Mutations in a minibinder against eukaryotic translation initiation factor 4E

The target was eukaryotic translation initiation factor 4E from a viral metagenome.

Target sequence: MYRHMTDMDAMSIPLPKNKLNGKWKLYYHLPQNTKWDLSSYMVILGDIGYAEQVIVLNEKMNENIVKNCMLFLMRDGITPMWEDPKNRSGGCFSYKVVNKSVGEVWKNLFYLACGETLAANRANHKYINGITVSPKKNFCIVKIWLDTTEFQDPNFIVDVPNLPKQGCLFKKHEPEF

Starting binder sequence: KRMTRKEVQQMFLELFIDEFKKTKGFSKKEKREIAKFYLKELEKSLDDEILEELKKAFEKLID

In silico complex, binder last:
Amino acid sequence: MYRHMTDMDAMSIPLPKNKLNGKWKLYYHLPQNTKWDLSSYMVILGDIGYAEQVIVLNEKMNENIVKNCMLFLMRDGITPMWEDPKNRSGGCFSYKVVNKSVGEVWKNLFYLACGETLAANRANHKYINGITVSPKKNFCIVKIWLDTTEFQDPNFIVDVPNLPKQGCLFKKHEPEF
Amino acid sequence: KRMTRKEVQQMFLELFIDEFKKTKGFSKKEKREIAKFYLKELEKSLDDEILEELKKAFEKLID
């Protein structure tokens, strides 16, 4: 059949067809909101399970949202709070990203996280809980959250344009005694 | 550059309306199924007034 994929695409239009390995939630937190309980995190889309949903969110996301809101992309079942049991035992890679580049950085990280290719070794992607961006006065802080503190070398993460490993800090969420 | 809740939701409203316009040329049945897919999740996150605006926009684009 010529253009067999075209017929399959038409049949898949009511439902996305390119299933992700796992489900994700996208949250925002308004910079003026001083509350940090779970209710202060607003869900943009709470059941991201298909690549088509990621494309819609990423290709059309207004860059002003990325620069001016806190965004949290988390695996389903993990809240965007460091106090969550899955986050509490781990930590994050923390990067300073210039405002000019942060939109592209976020887009790339979103694709890599949902595509299960953000860890340099694919077997280690399971340790990645989420990605976040937080605006600051002259730059943004981008974080990649892990459920463990076992891997603290920035080489754990693939090379991403404009996400420099120089100056990347690994931060434990809760100190161990 | 503080953004309000309404401004954020308005940007997502516009995003999903623009994406729904890509269904131009689809059957009404196909458009309704795509609309149901997006609205199922968005009704959990959008304020009622923004959600009603989105629903009206989708209905207009289906017709």

All structures and changes in binding described here came from computation, not from experiment.

(1) The first candidate carried p.Val8Tyr in helix 1 of the starting binder, where valine had rested against target Tyr28. It ranked lower than this parent and was discarded. No reliable pose was obtained, so crowding by the larger ring was only a possible explanation.

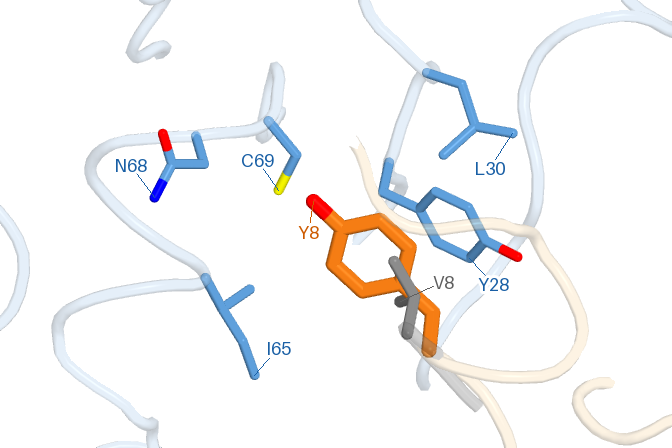
Binder p.Val8Tyr with target Tyr28, Leu30 and Ile65, showing the old side chain in gray, the new in orange and target residues in blue. Each close-up shows one of several predicted models, with close polar atoms joined by dashes; a bond that most other predictions lack is treated as absent in the text.

(2) This candidate combined p.Phe12Ile in helix 1 with p.Phe37Tyr and p.Lys44Glu in helix 2. Phe12 had touched target Ile44, Met61 and Ile65, Phe37 had touched target Pro16 and Gln53, and Lys44 had lacked a stable partner. The result was a far better predicted binder and became the parent. Ile12 kept only target Ile44, Tyr37 lay against target Leu15 and Pro16, and Glu44 met target Val43 and formed a salt bridge with Lys25. Binder Glu41 also gained a hydrogen bond to target Gln53. The new charge pair plausibly helped, although the three contributions were not separated.

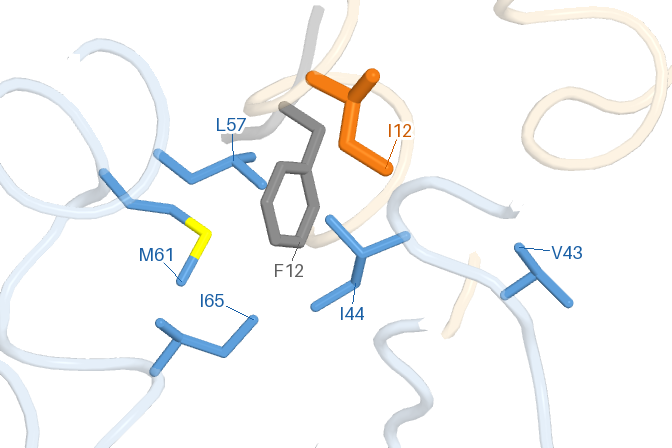
Binder p.Phe12Ile with target Ile44, Met61 and Ile65.

(3) In helix 1, p.Leu15Met replaced a leucine that contacted target Val56, Lys60 and Met61. The calculation favored the mutation, and it was kept. Methionine exchanged target Val56 for Leu57, while binder Asp18 gained a salt bridge to target Lys60. The flexible, unbranched chain may have fitted this largely nonpolar patch more closely.

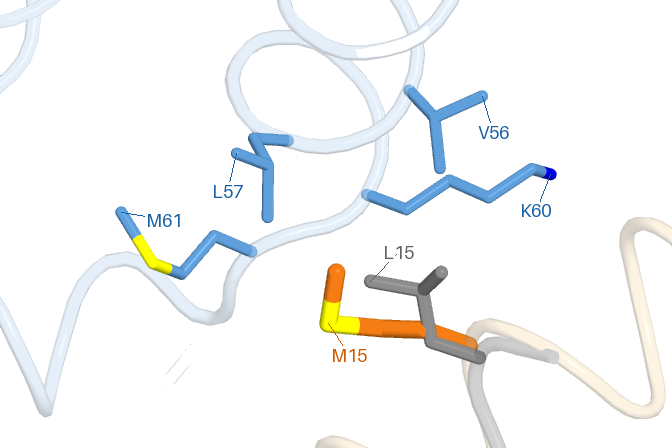
Binder p.Leu15Met with target Val56, Leu57, Lys60 and Met61.

(4) The mutations p.Arg5Gln, p.Phe26His and p.Ser45Glu were made together. Arg5 had touched target Met42, the loop residue Phe26 had covered target Ile13 and Pro14, and Ser45 had hydrogen-bonded to the backbone of target Ile44. The candidate was far inferior by the score and was dropped. Gln5 kept its partner, but His26 only grazed target Asp9 and Ser12, and Glu45 lay on target Val43 without the hydrogen bond. Losing either that bond or the loop's nonpolar contacts could have been responsible.

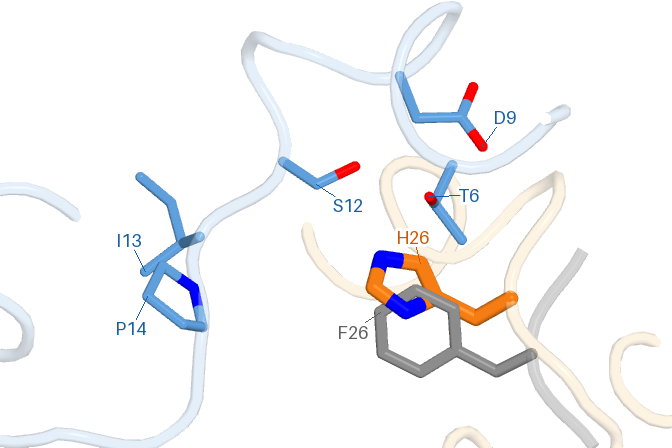
Binder p.Phe26His with target Asp9, Ser12, Ile13 and Pro14.

(5) Next came p.Met15Asp, p.Thr23Gln and p.Glu44Tyr. On the target, Met15 had contacted Leu57, Lys60 and Met61, Thr23 had contacted Pro14, and Glu44 had engaged Lys25 and Val43. The set was predicted to be severely damaging and was rejected. The complex could not be modelled with confidence, but a charge placed in a nonpolar patch and the removal of a salt bridge were both plausible causes.

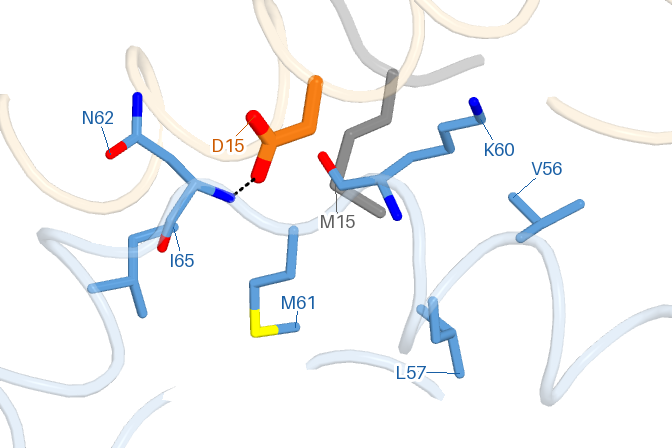
Binder p.Met15Asp with target Leu57, Lys60 and Met61.

(6) Helix 2 received p.Glu30Asn, p.Leu42Tyr and p.Ser45Gly. Glu30 had only brushed target Ile13, and Leu42 target Ile44 and Leu45, whereas Ser45 had bonded to the target backbone. The candidate ranked lower, and the parent was retained. Asn30 stayed peripheral, Tyr42 settled against target Leu45, and Gly45 lost the hydrogen bond. Glycine may also have loosened the helix, but no single mutation could be blamed.

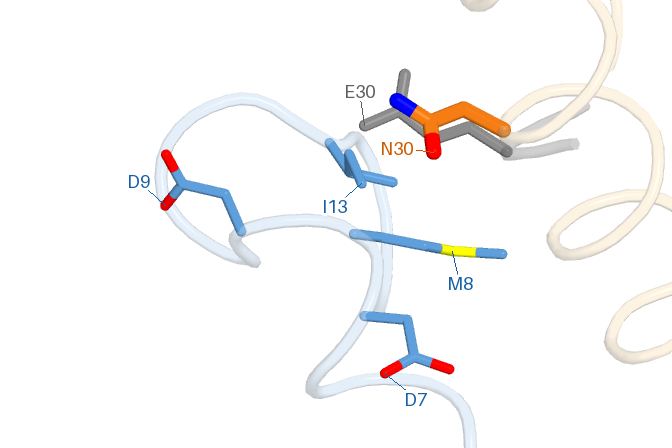
Binder p.Glu30Asn with target Asp7, Met8 and Ile13.

(7) The mutation p.Ile34Met altered a helix 2 residue lying on target Ile13, Pro14 and Leu15. It was predicted to be tolerated, with essentially no change, and was not adopted. Methionine kept the latter two contacts, suggesting that either nonpolar chain suited this target loop.

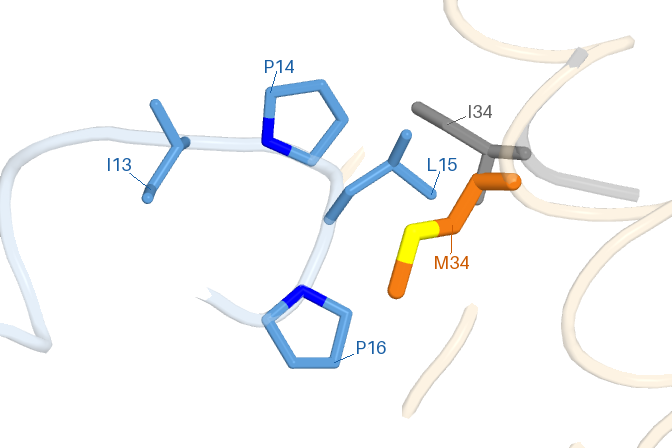
Binder p.Ile34Met with target Ile13, Pro14 and Leu15.

(8) Here p.Leu42Tyr was made alone, at the leucine that skimmed target Ile44 and Leu45. The calculation strongly disfavored it, and it was discarded. Tyr42 again reached target Leu45, but binder Met3, Met15 and Tyr37 lost target Asn68, Met61 and Pro16, respectively. The bulky ring may have displaced the binder; the milder penalty in candidate 6 suggested that its cost depended on the surrounding residues.

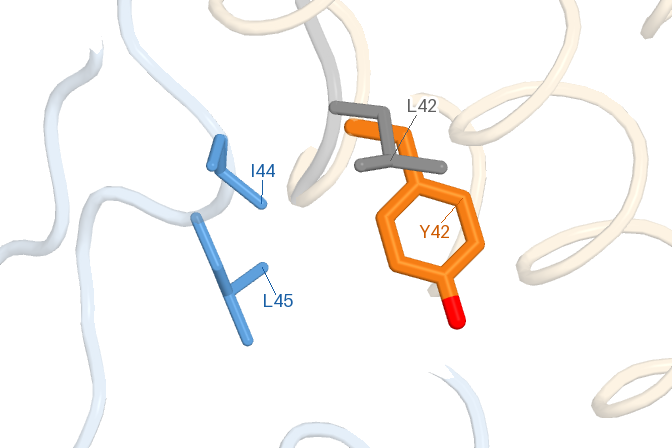
Binder p.Leu42Tyr with target Ile44 and Leu45.

(9) With p.Ile12Leu, the helix 1 side chain facing target Ile44 was exchanged for its isomer. This gave a far poorer predicted binder, which was not kept. Leu12 still touched that residue, but binder Val8, Met11 and Phe26 lost target Ile65, Met61 and Pro14, respectively. Moving the branch point probably changed how the helix sat, even at constant side-chain volume.

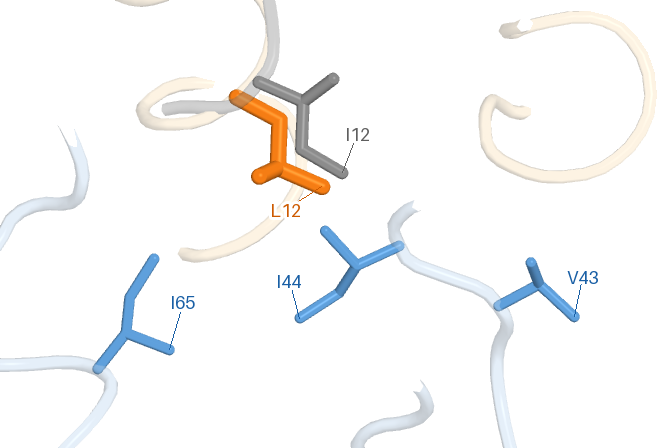
Binder p.Ile12Leu with target Val43, Ile44 and Ile65.

(10) The mutation p.Asp18Leu replaced the helix 1 aspartate paired with target Lys60. The candidate was inferior by the score and was set aside. Leu18 made only glancing contact with the lysine, and binder Val8 and Met11 lost target Ile65 and Met61. The missing salt bridge was the likeliest cause.

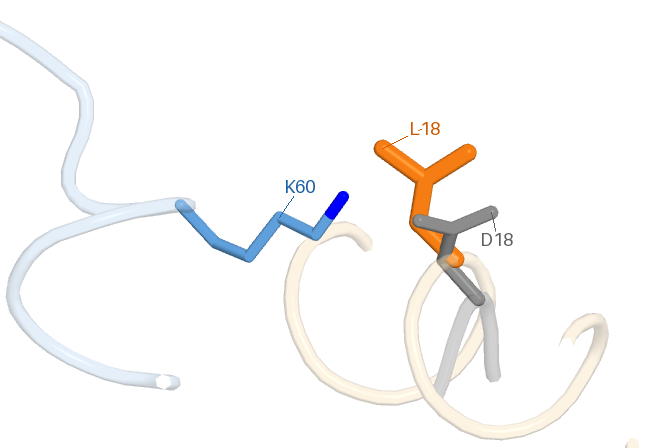
Binder p.Asp18Leu with target Lys60.

(11) This candidate joined p.Arg5Ile, p.Asp18Tyr and p.Leu42Ile. Arg5 had lain on target Met42, Asp18 had paired with target Lys60, and Leu42 had lightly touched target Ile44 and Leu45. It ranked far lower and was rejected. Without a dependable pose, contacts could not explain the result, although tyrosine could not have preserved the charge pair.

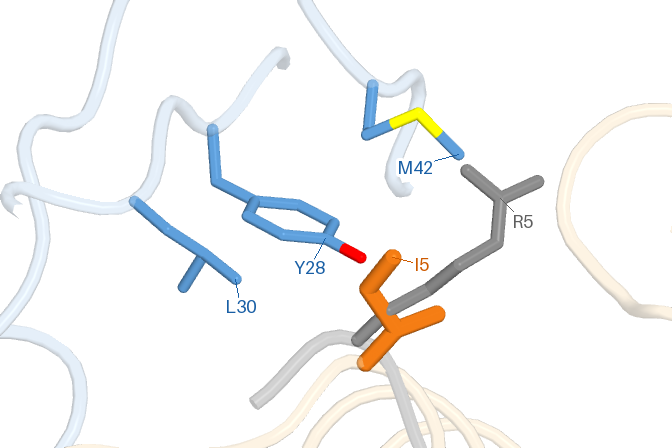
Binder p.Arg5Ile with target Tyr28, Leu30 and Met42.

(12) In helix 1, p.Phe16Trp enlarged a ring that had scarcely reached target Val56. It was predicted to be advantageous, and the candidate became the parent. Trp16 rested on both Leu45 and Val56 of the target, and binder Glu19 gained a salt bridge to target Lys60. The indole probably filled nonpolar space, outweighing some lost contacts elsewhere and the approach of binder Glu41 to the like-charged target Asp47.

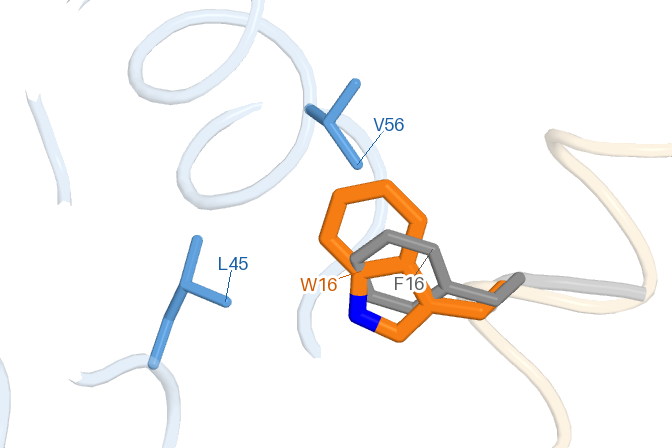
Binder p.Phe16Trp with target Leu45 and Val56.

(13) The mutation p.Ile12Thr changed the isoleucine resting on target Ile44. A poorer predicted binder resulted, and the parent stood. Thr12 only skimmed target Ile44 and Ile65, and binder Asp18 and Glu19 both lost their salt bridges to target Lys60. Threonine shared the beta branching of isoleucine but was probably too small and polar for this site.

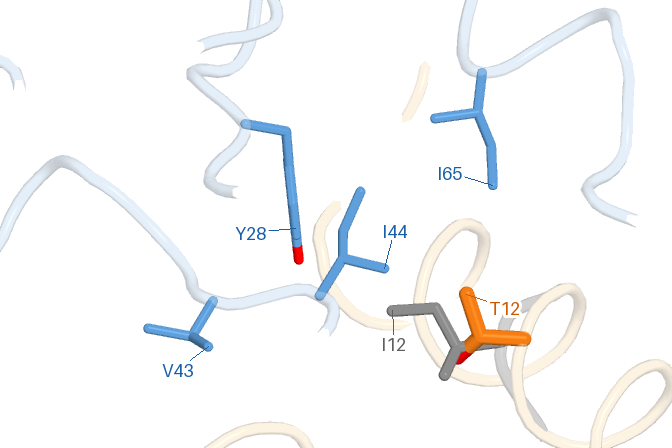
Binder p.Ile12Thr with target Ile44 and Ile65.

(14) In the N-terminal loop, p.Arg2Lys replaced an arginine lying against target Gln32. The candidate ranked about level with the parent and was not adopted. Lys2 kept the positive charge but hardly reached the glutamine, suggesting that this contact contributed little.

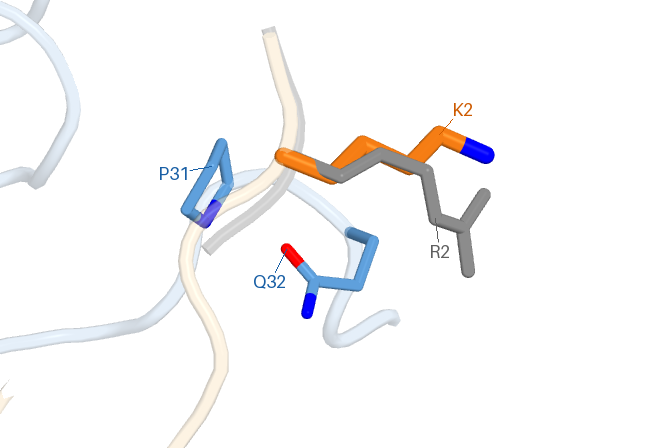
Binder p.Arg2Lys with target Pro31 and Gln32.

(15) The mutations p.Met15Glu, p.Glu19Asp and p.Tyr37Val were combined. Met15 had touched target Val56, Leu57 and Lys60, and Glu19 had touched target Val56 and paired with Lys60. Tyr37 had covered target Leu15 and Pro16 and hydrogen-bonded to Gln53. The set was heavily disfavored by the calculation and was dropped. No trustworthy pose emerged; charge at position 15, a shorter acid at 19 and loss of the phenol at 37 could each have contributed.

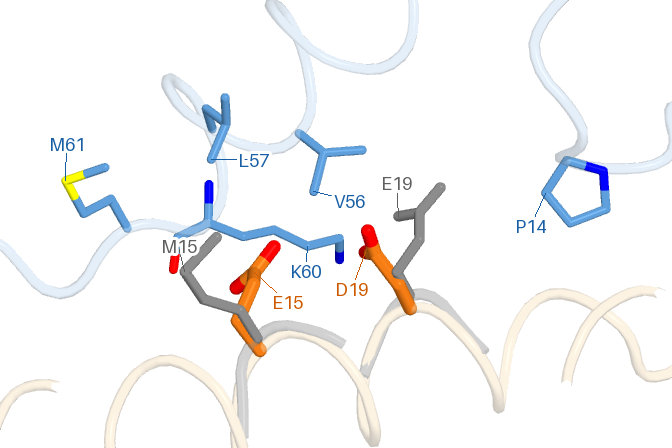
Binder p.Met15Glu and p.Glu19Asp, overlaid on the parent's pose, with target Val56, Leu57 and Lys60.

(16) In helix 2, p.Glu44Met replaced the glutamate that paired with target Lys25 and touched Val43. It was predicted to be damaging and was not kept. Met44 only brushed target Val43, and other contacts were unchanged, pointing to the lost salt bridge and looser local packing as likely causes.

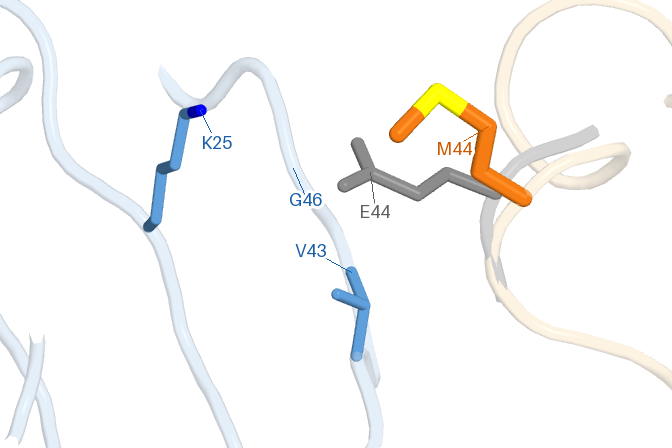
Binder p.Glu44Met with target Lys25 and Val43.

(17) The mutation p.Glu44Lys restored the starting residue in place of that same partner of target Lys25 and Val43. By the score it was inferior, so glutamate stayed. Lys44 found no lasting contact, as might be expected near another positive charge. This reversion supported a contribution from p.Lys44Glu to the gain in candidate 2.

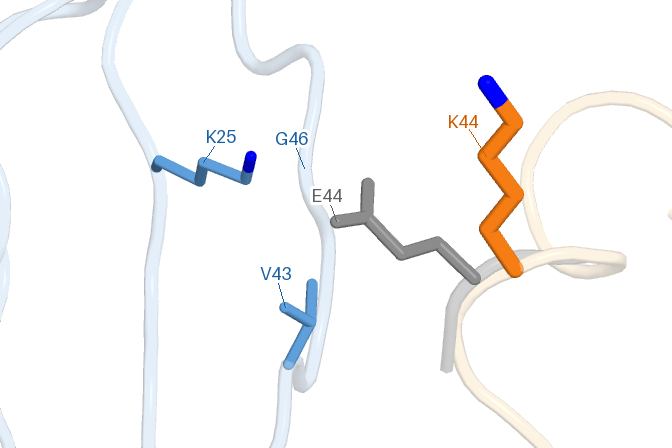
Binder p.Glu44Lys with target Lys25 and Val43.

(18) In the N-terminal loop, p.Met3Leu changed a residue that touched target Asn64 and Asn68 and made a backbone hydrogen bond to Gln32. The calculation neither favored nor disfavored it, and the parent was retained. Leu3 kept all these interactions, probably because it was similar in bulk and the hydrogen bond did not need its side chain.

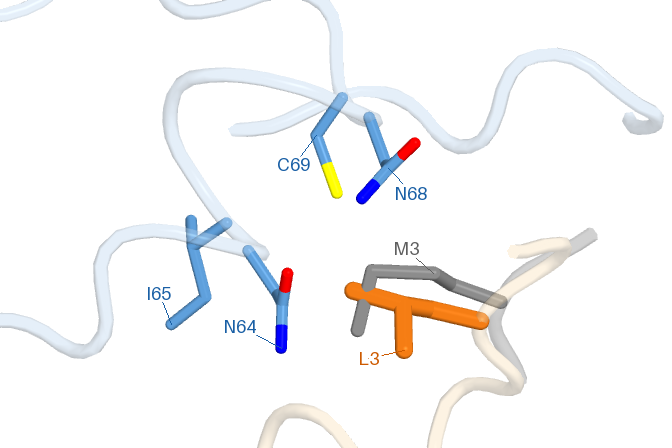
Binder p.Met3Leu with target Asn64 and Asn68.

(19) This candidate carried p.Arg5Gln, p.Met11Val and p.Phe58Met. Arg5 had touched target Met42, Met11 had touched target Asn62 and Ile65, and Phe58 in helix 3 had made no persistent contact with the target. It ranked lower and was discarded. The mutated positions showed the same contacts as before, although binder Val8 lost target Ile65. The contacts thus explained little, and an effect on the binder's own fold remained possible.

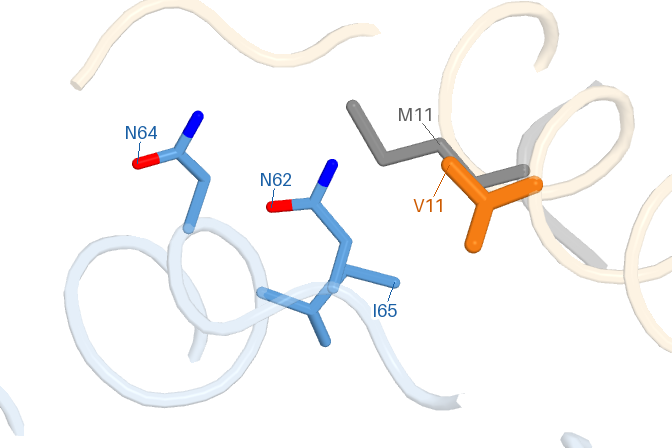
Binder p.Met11Val with target Asn62 and Ile65.

The best design overall was candidate 12, which carried p.Phe12Ile, p.Leu15Met, p.Phe16Trp, p.Phe37Tyr and p.Lys44Glu. It was a far better predicted binder than the starting design, and its interface was modelled with confidence.

Final binder sequence: KRMTRKEVQQMILEMWIDEFKKTKGFSKKEKREIAKYYLKELEESLDDEILEELKKAFEKLID

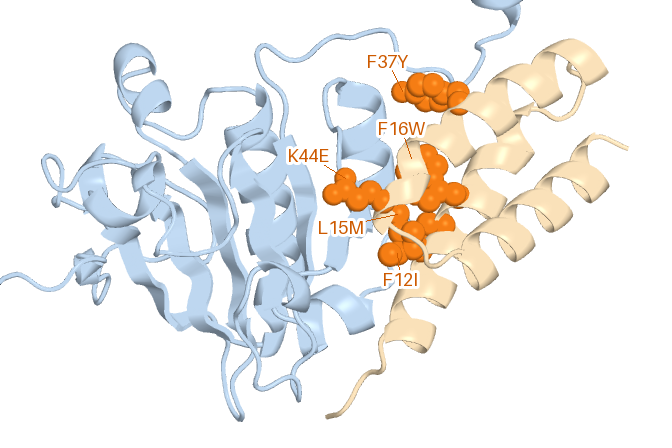
The final complex, with the target in pale blue, the binder in pale orange and side chains that differ from the start as orange spheres.

The predictions favored a closely fitted nonpolar face on binder helix 1: Ile12 against target Ile44, a flexible Met15 against target Val56, Leu57 and Lys60, and a large Trp16 across target Leu45 and Val56. Binder Val8 and Met11 extended this face to target Tyr28 and Ile65. Binder Phe26, Ile34 and Tyr37 covered the target loop from Pro14 to Pro16, although the contributions of the two rings were never isolated.

Around this core, the predictions favored acidic residues opposite lysines, with binder Glu44 at target Lys25 and binder Asp18, accompanied by Glu19, at target Lys60. Binder Ser45 bonded to the target backbone, but it was mutated only in combinations. Conservative mutations at binder positions 2, 3 and 34 were tolerated without gain. The calculation disfavored tyrosine at 8 or 42, leucine or threonine at 12, and loss of the acid at 18 or 44, as well as both combinations that placed an acid at 15.